Q: How does this 76-residue minibinder sit on its target, an EthD domain-containing protein from Aestuariivirga sp.?

Target: MGNDVEESALVKVFWLLKRAEGLSPEAFADWWLNRHAPYIASRQGRHLAYYSVNLRTGDDAALPAGTGIQSDWDGIAEEIFHSEADARAALSLPSAPEGRADVLAHVSRFERIIVSEHVIIGTGLGTQL

Starting binder: SYFPYLMDFIHSSKESLELFNKASNTKDPEEKQRLIQELKRLQAKFLKEKGVSAEQQEAEEALLERVFKMQDKFFI

Folding the sequences together gives this model.
Amino acid sequence: MGNDVEESALVKVFWLLKRAEGLSPEAFADWWLNRHAPYIASRQGRHLAYYSVNLRTGDDAALPAGTGIQSDWDGIAEEIFHSEADARAALSLPSAPEGRADVLAHVSRFERIIVSEHVIIGTGLGTQL
Amino acid sequence: SYFPYLMDFIHSSKESLELFNKASNTKDPEEKQRLIQELKRLQAKFLKEKGVSAEQQEAEEALLERVFKMQDKFFI
Repeated sequence: MGNDVEESALVKVFWLLKRAEGLSPEAFADWWLNRHAPYIASRQGRHLAYYSVNLRTGDDAALPAGTGIQSDWDGIAEEIFHSEADARAALSLPSAPEGRADVLAHVSRFERIIVSEHVIIGTGLGTQL
Repeated sequence: SYFPYLMDFIHSSKESLELFNKASNTKDPEEKQRLIQELKRLQAKFLKEKGVSAEQQEAEEALLERVFKMQDKFFI
């Protein structure tokens, strides 16, 4: 398309993951970075403007004293789809059940949060494409 | 140190992958259950060939069941 012939709103999604019982943090990270994320990228990449995996570091990586809040999530994936249609297409791919099974095999708890991104400082993720 | 075999099973053969995808995408509940039962039969053969412990076999069977139970929770 040339200029803005059609309006397209990015769809940003967070996935919070906790590793399955019996998996070490190292095995979980290896699975996520080296198996799951490349698989998702290969299947869904055309629909994604941005995709990152964010692994929880040790507690000493937290902000200096005073946070007080503890979480046991092991990491957060960020996905930005080009549009709602792209998000629906990605979730409806014939391979989507495999991706979900892969998550369920390695994750004991997950949550999906669809957000409205409001950039206060910097450039919004996914708009640089 | 436990590591699940489910994805290795699904990708172990063309038959396993196709059956998994067909069972996952079938809307008719009776046909879906028939396909899941056939998939469980293939999984049992795969796990036997791997020589996994009885405890791991039970865990893998429960995992497959959980996958199908949770599929409806991933969609609206």

A: Its first, second and fourth helices gather around the target helix spanning Pro97 to His106, with loops reaching to either side. All structures and outcomes here are computed predictions, not measurements. Each trial makes substitutions in the template, the best binder so far.

Q: Binder Asn25 grazes target Pro97, and Leu63 rests on target Ala105. Does Asn25→Lys with Leu63→Ala strengthen binding?

A: No, predicted binding weakens sharply, and no reliable pose emerges. Shortening Leu63 may remove hydrophobic support, though the lysine could also contribute.

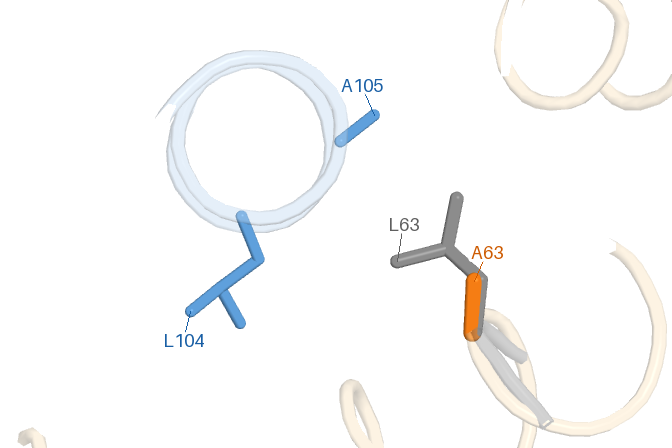
Leu63→Ala overlaid on the template's pose, with the old side chain gray, the new orange, and target Leu104 and Ala105 blue. Dashes in these pictures mark polar contacts in a single prediction; the description keeps to bonds found in a majority of the models.

Q: Binder Met7 lies against target Glu98, Ala101 and Asp102. Does Met7→Phe, with Leu63→Asn beside target Ala105, outperform the template?

A: No, it underperforms badly in the prediction, with no dependable placement. A rigid ring may crowd the target helix, or asparagine may be too polar for its neighbor.

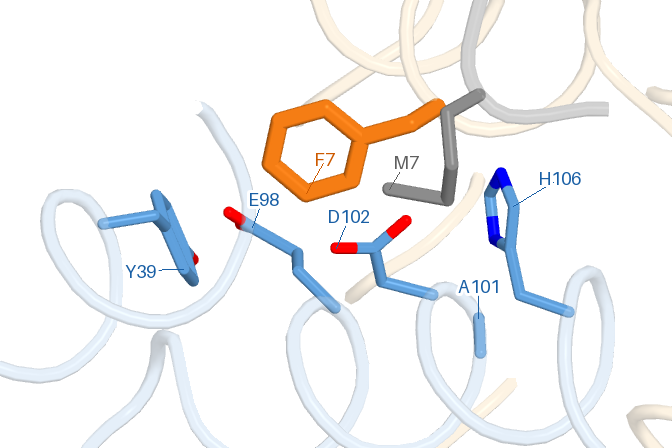
Met7→Phe beside target Glu98, Ala101 and Asp102.

Q: Binder Tyr2 skims target Glu21 to Leu23, while Met70 meets target Leu104 and Phe110. Do Tyr2→Phe and Met70→Asp make a better binder?

A: No, a poorer one is predicted. Phe2 stays peripheral, and Asp70 only brushes target Leu104. A short, charged side chain probably suits this hydrophobic patch poorly.

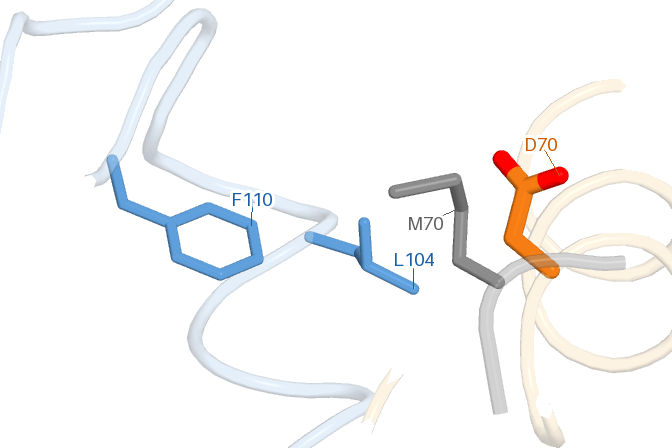
Met70→Asp beside target Leu104 and Phe110.

Q: Binder Val67 contacts target Ala101 and Leu104, and Phe74 contacts target Trp15, Arg100 and Phe110. With Val67→Phe and Phe74→Lys, is binding tighter or looser?

A: Looser, as modelled. Phe67 additionally reaches target Pro97 and Arg100, but Lys74 finds no lasting partner. Losing the ring at 74 may outweigh the added packing.

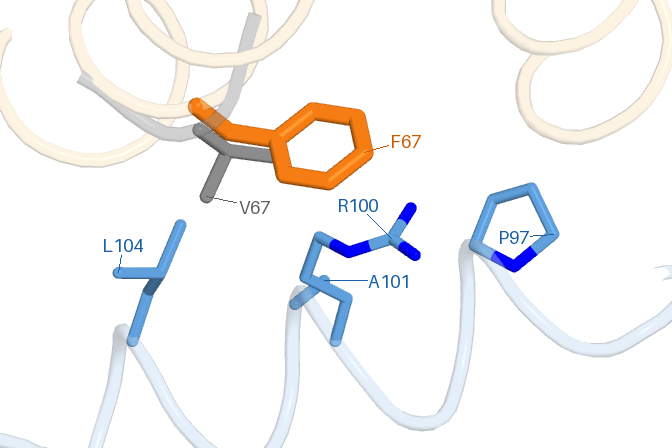
Val67→Phe among target Pro97, Arg100, Ala101 and Leu104.

Q: Binder Phe3 leans on target Leu23 and His106, and His11 hydrogen-bonds to target Glu98. Is Phe3→Glu with His11→Tyr a downgrade?

A: No, a predicted upgrade, and both enter the template. Glu3 forms a salt bridge with target Arg35 and hydrogen-bonds to His106, while Tyr11 both bonds to and packs against target Glu98. Binder Tyr2 gains a backbone hydrogen bond to target Gly22. Charge pairing plausibly helps, but neither substitution is tested alone.

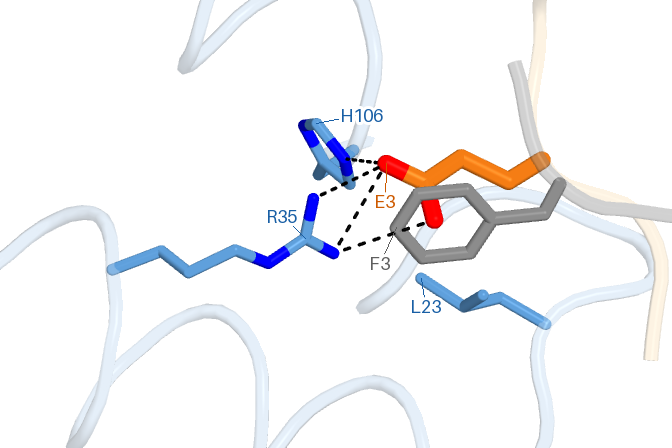
Phe3→Glu beside target Leu23, Arg35 and His106.

Q: Binder Arg66 now just grazes target Leu104, Val107 and Ser108. Does Arg66→Asn, with Phe74→Met at the target's Trp15, Arg100 and Phe110 patch, leave binding unchanged?

A: Yes, predicted binding is about the same, so the template stays. Asn66 makes little contact, while Met74 lies against target Arg100, Val103, Leu104 and Phe110. A flexible hydrophobic chain can apparently replace the ring.

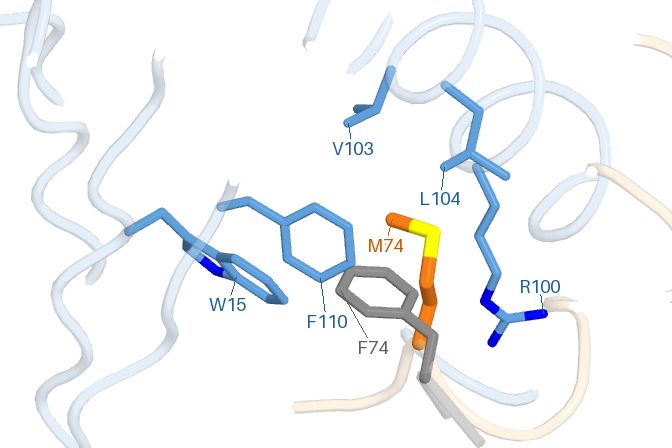
Phe74→Met among target Trp15, Arg100, Val103, Leu104 and Phe110.

Q: Binder Tyr11 bonds to target Glu98, and binder Ser24 touches target Pro97. Do Tyr11→Val and Ser24→Ala bring stronger binding?

A: No, modelled binding weakens. Ala24 still touches target Pro97, but Val11 loses target Glu98, suggesting that position 11 needs reach and a hydrogen-bond donor.

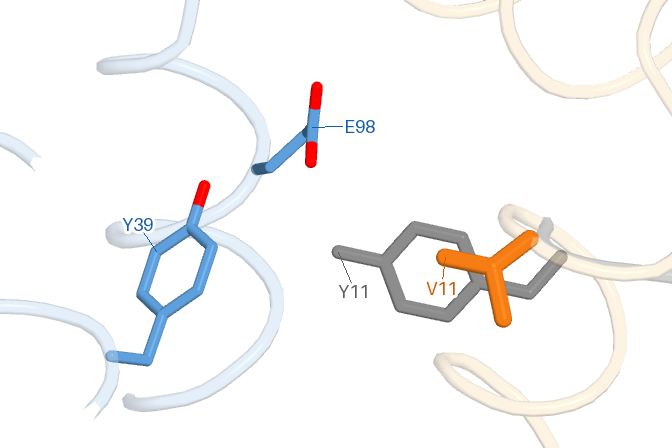
Tyr11→Val near target Tyr39 and Glu98.

Q: Binder Met7 sits on target Ala101 and Asp102, and Val67 on target Ala101 and Leu104. Does Met7→Phe with Val67→Leu outperform the template?

A: No, it is predicted to underperform greatly, and its placement is uncertain. Two larger side chains may not fit around target Ala101.

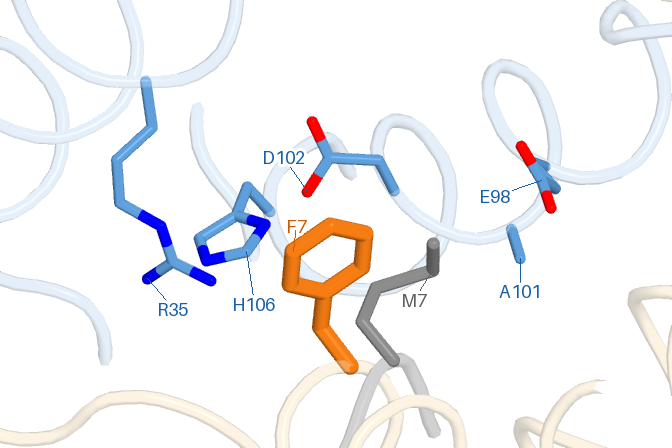
Met7→Phe near target Ala101, Asp102 and His106.

Q: Binder Leu6 lightly touches target Ala101 and Ala105, and Phe75 rests against target Arg100. Is the Leu6→Ala, Phe75→Arg version a better binder?

A: No, it is computed to be far poorer, without a trustworthy pose. Arg75 might repel target Arg100, or Leu6 might support the binder's own fold.

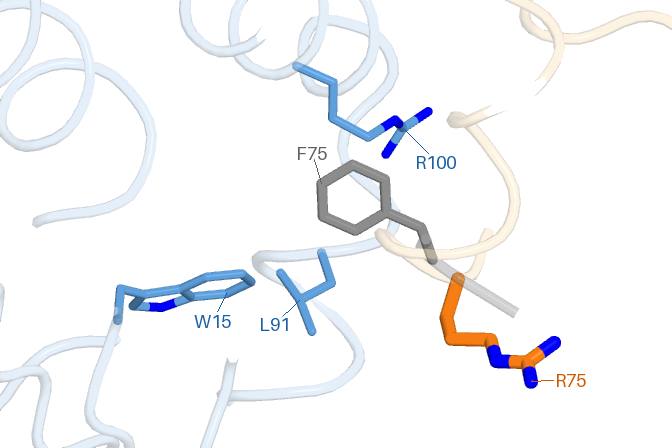
Phe75→Arg overlaid on the template's pose, near target Trp15, Leu91 and Arg100.

Q: Binder Leu17 contacts target Glu98. Does Leu17→Tyr, with Met7→Phe over target Ala101 and Asp102, tighten or loosen binding?

A: It loosens predicted binding greatly, leaving no convincing arrangement. All three Phe7 variants fare this way, which implicates the ring, although each carries a second substitution.

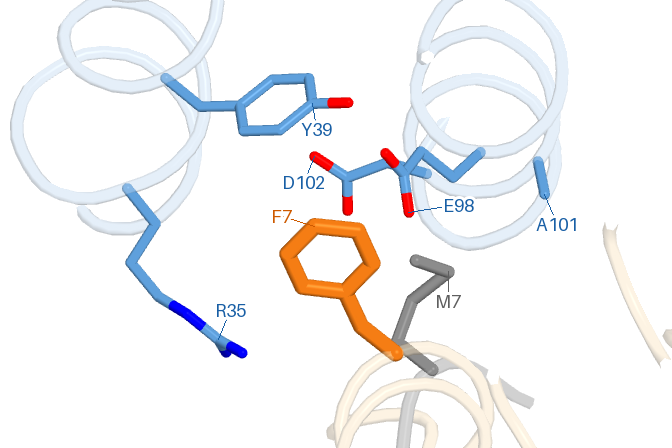
Met7→Phe near target Tyr39, Glu98, Ala101 and Asp102.

Q: Binder Ser1 hydrogen-bonds to the backbone of target Ser24, and Gln71 brushes target Pro97. Should Ser1→Asp with Gln71→Glu count as a downgrade?

A: No, it is a predicted upgrade and becomes the template. Asp1 bonds to both backbone and side chain of target Ser24, while Glu71 grazes target Arg100. The extra hydrogen bond may help, as may loose charge attraction.

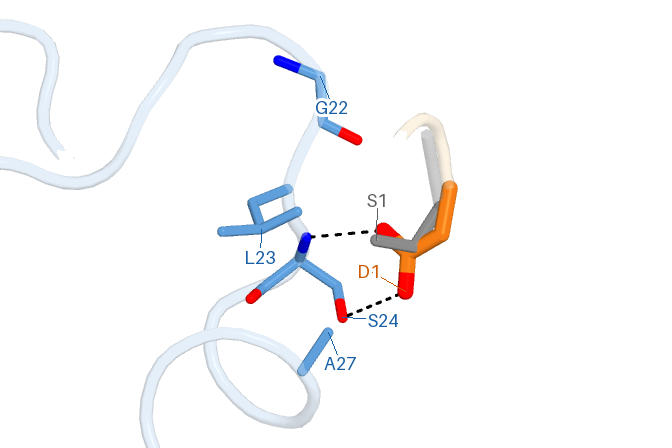
Ser1→Asp beside target Gly22, Leu23, Ser24 and Ala27.

Q: Binder Phe20 covers target Pro97, Glu98 and Ala101, and Phe74 now meets target Arg100, Val103, Leu104 and Phe110. Do Phe20→Tyr and Phe74→Pro leave binding unchanged?

A: No, predicted binding drops steeply. Tyr20 hydrogen-bonds to the backbone of target Pro97 but loses Ala101, and Pro74 holds no stable contact. One new bond probably cannot repay so much lost packing.

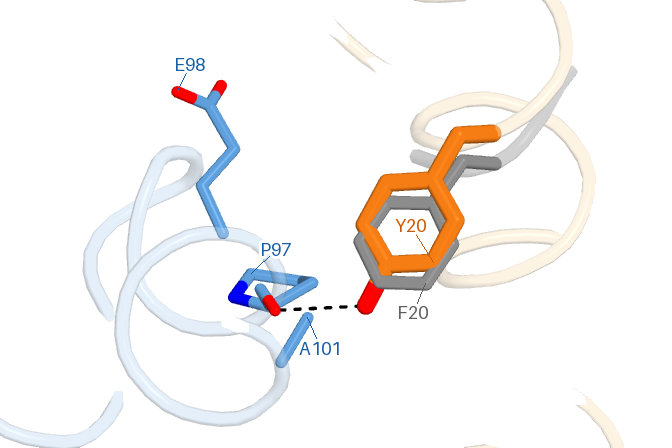
Phe20→Tyr beside target Pro97, Glu98 and Ala101.

Q: Binder Tyr11 and Asn21 both hydrogen-bond to target Glu98. Do Tyr11→Arg and Asn21→Leu strengthen binding?

A: Yes, stronger binding is predicted, and both join the template. Arg11 forms a salt bridge with target Glu98, Leu21 settles against target Ser95 and Pro97, and binder Asn25 bonds to the backbone of target Pro94. Arginine may satisfy the carboxylate while leucine adds nonpolar contact.

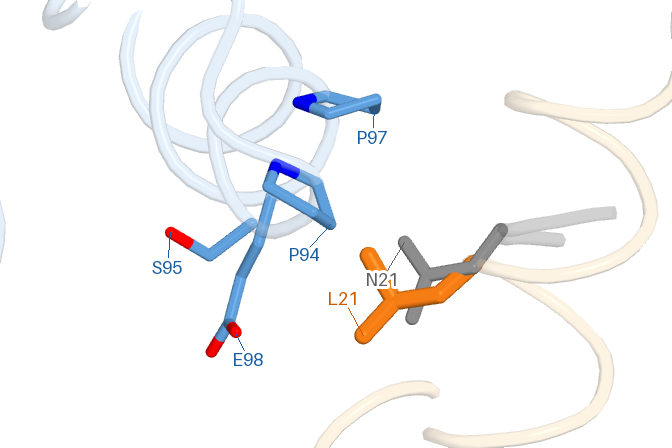
Asn21→Leu beside target Pro94, Ser95, Pro97 and Glu98.

Q: Binder Glu3 pairs with target Arg35 and His106, and Val67 adjoins target Ala101 and Leu104. Does Glu3→Pro with Val67→Arg outperform the template?

A: No, it is expected to underperform severely, and its pose is unresolved. Proline cannot keep the salt bridge, and arginine likely forces bulk and charge into a hydrophobic contact.

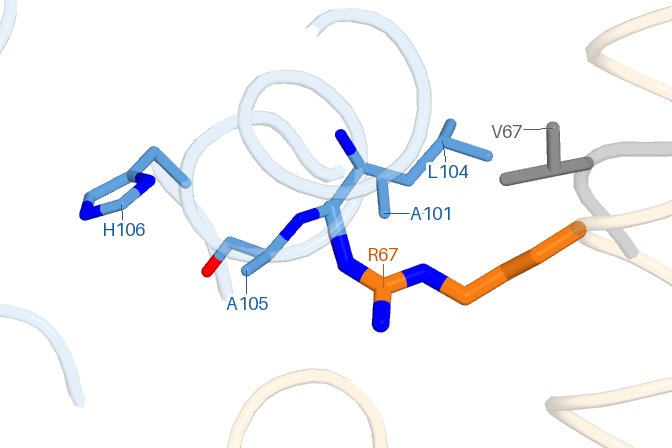
Val67→Arg near target Ala101, Leu104, Ala105 and His106.

Q: Binder Asp1 holds target Ser24, and Glu3 holds target Arg35 and His106. Do Asp1→Met and Glu3→Met give a better binder?

A: No, a poorer one, by prediction. Met1 has no consistent partner, Met3 only skims target Leu23, Ala27 and His106, and binder Tyr2 loses its backbone bond. This loop seems to rely on polar anchoring.

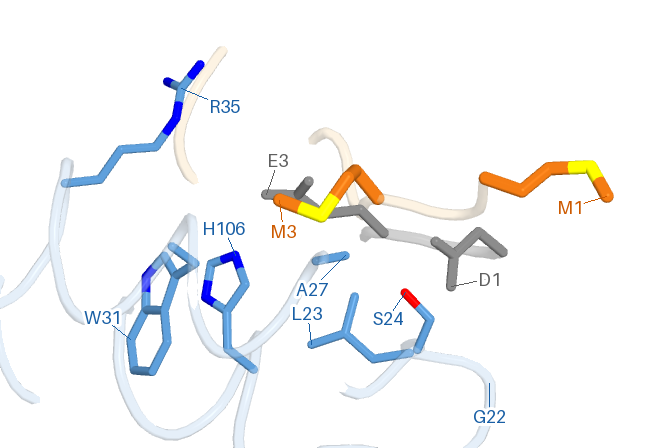
Asp1→Met and Glu3→Met near target Ser24, Arg35 and His106.

Q: Binder Phe20 lies on target Pro97 and Ala101, and Leu21 on target Ser95 and Pro97. Is binding tighter or looser with Phe20→Ser and Leu21→Tyr?

A: Far looser, as predicted, with no reliable pose. Serine probably leaves a gap that a neighboring tyrosine cannot fill.

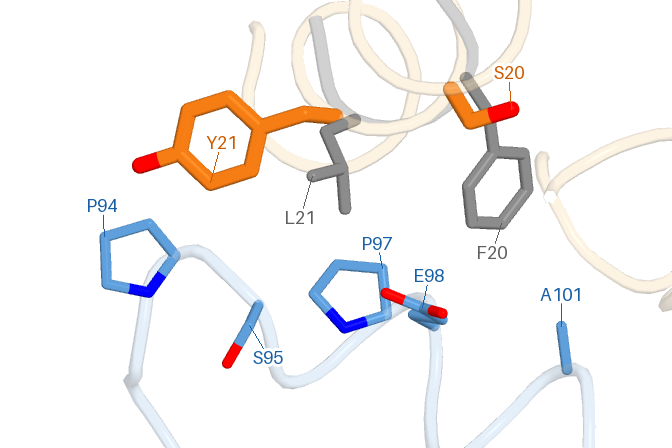
Phe20→Ser and Leu21→Tyr overlaid on the template's pose, near target Ser95, Pro97 and Ala101.

Q: Which design comes out best?

A: The one carrying Ser1→Asp, Phe3→Glu, His11→Arg, Asn21→Leu and Gln71→Glu. Its interface is confidently modelled, and its predicted binding is far better than the starting design's.

Final binder: DYEPYLMDFIRSSKESLELFLKASNTKDPEEKQRLIQELKRLQAKFLKEKGVSAEQQEAEEALLERVFKMEDKFFI

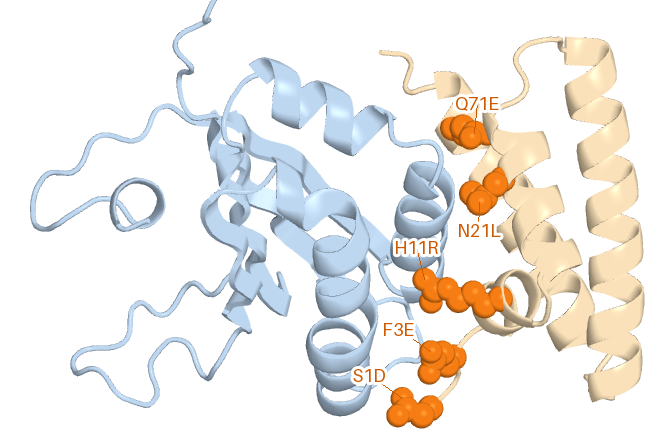
The final complex, with the target pale blue, the binder pale orange and the changed side chains as orange spheres.

Q: What does this target want from a binder?

A: The predictions favor a hydrophobic center with polar anchors around it. Binder Met7, Phe20, Leu21, Leu63, Val67 and Met70 cover the target's Pro97, Ala101, Leu104 and Ala105 face. Acidic residues at binder positions 1 and 3 suit target Ser24, Arg35 and His106, while position 11 favors a long donor such as arginine for target Glu98. Binder position 74 appears to accept phenylalanine or methionine.

They disfavor phenylalanine at binder position 7, charge at 67 or 70, smaller side chains at 20 or 63, and lysine or proline at 74. Because the substitutions come in pairs, each single-position preference remains an inference.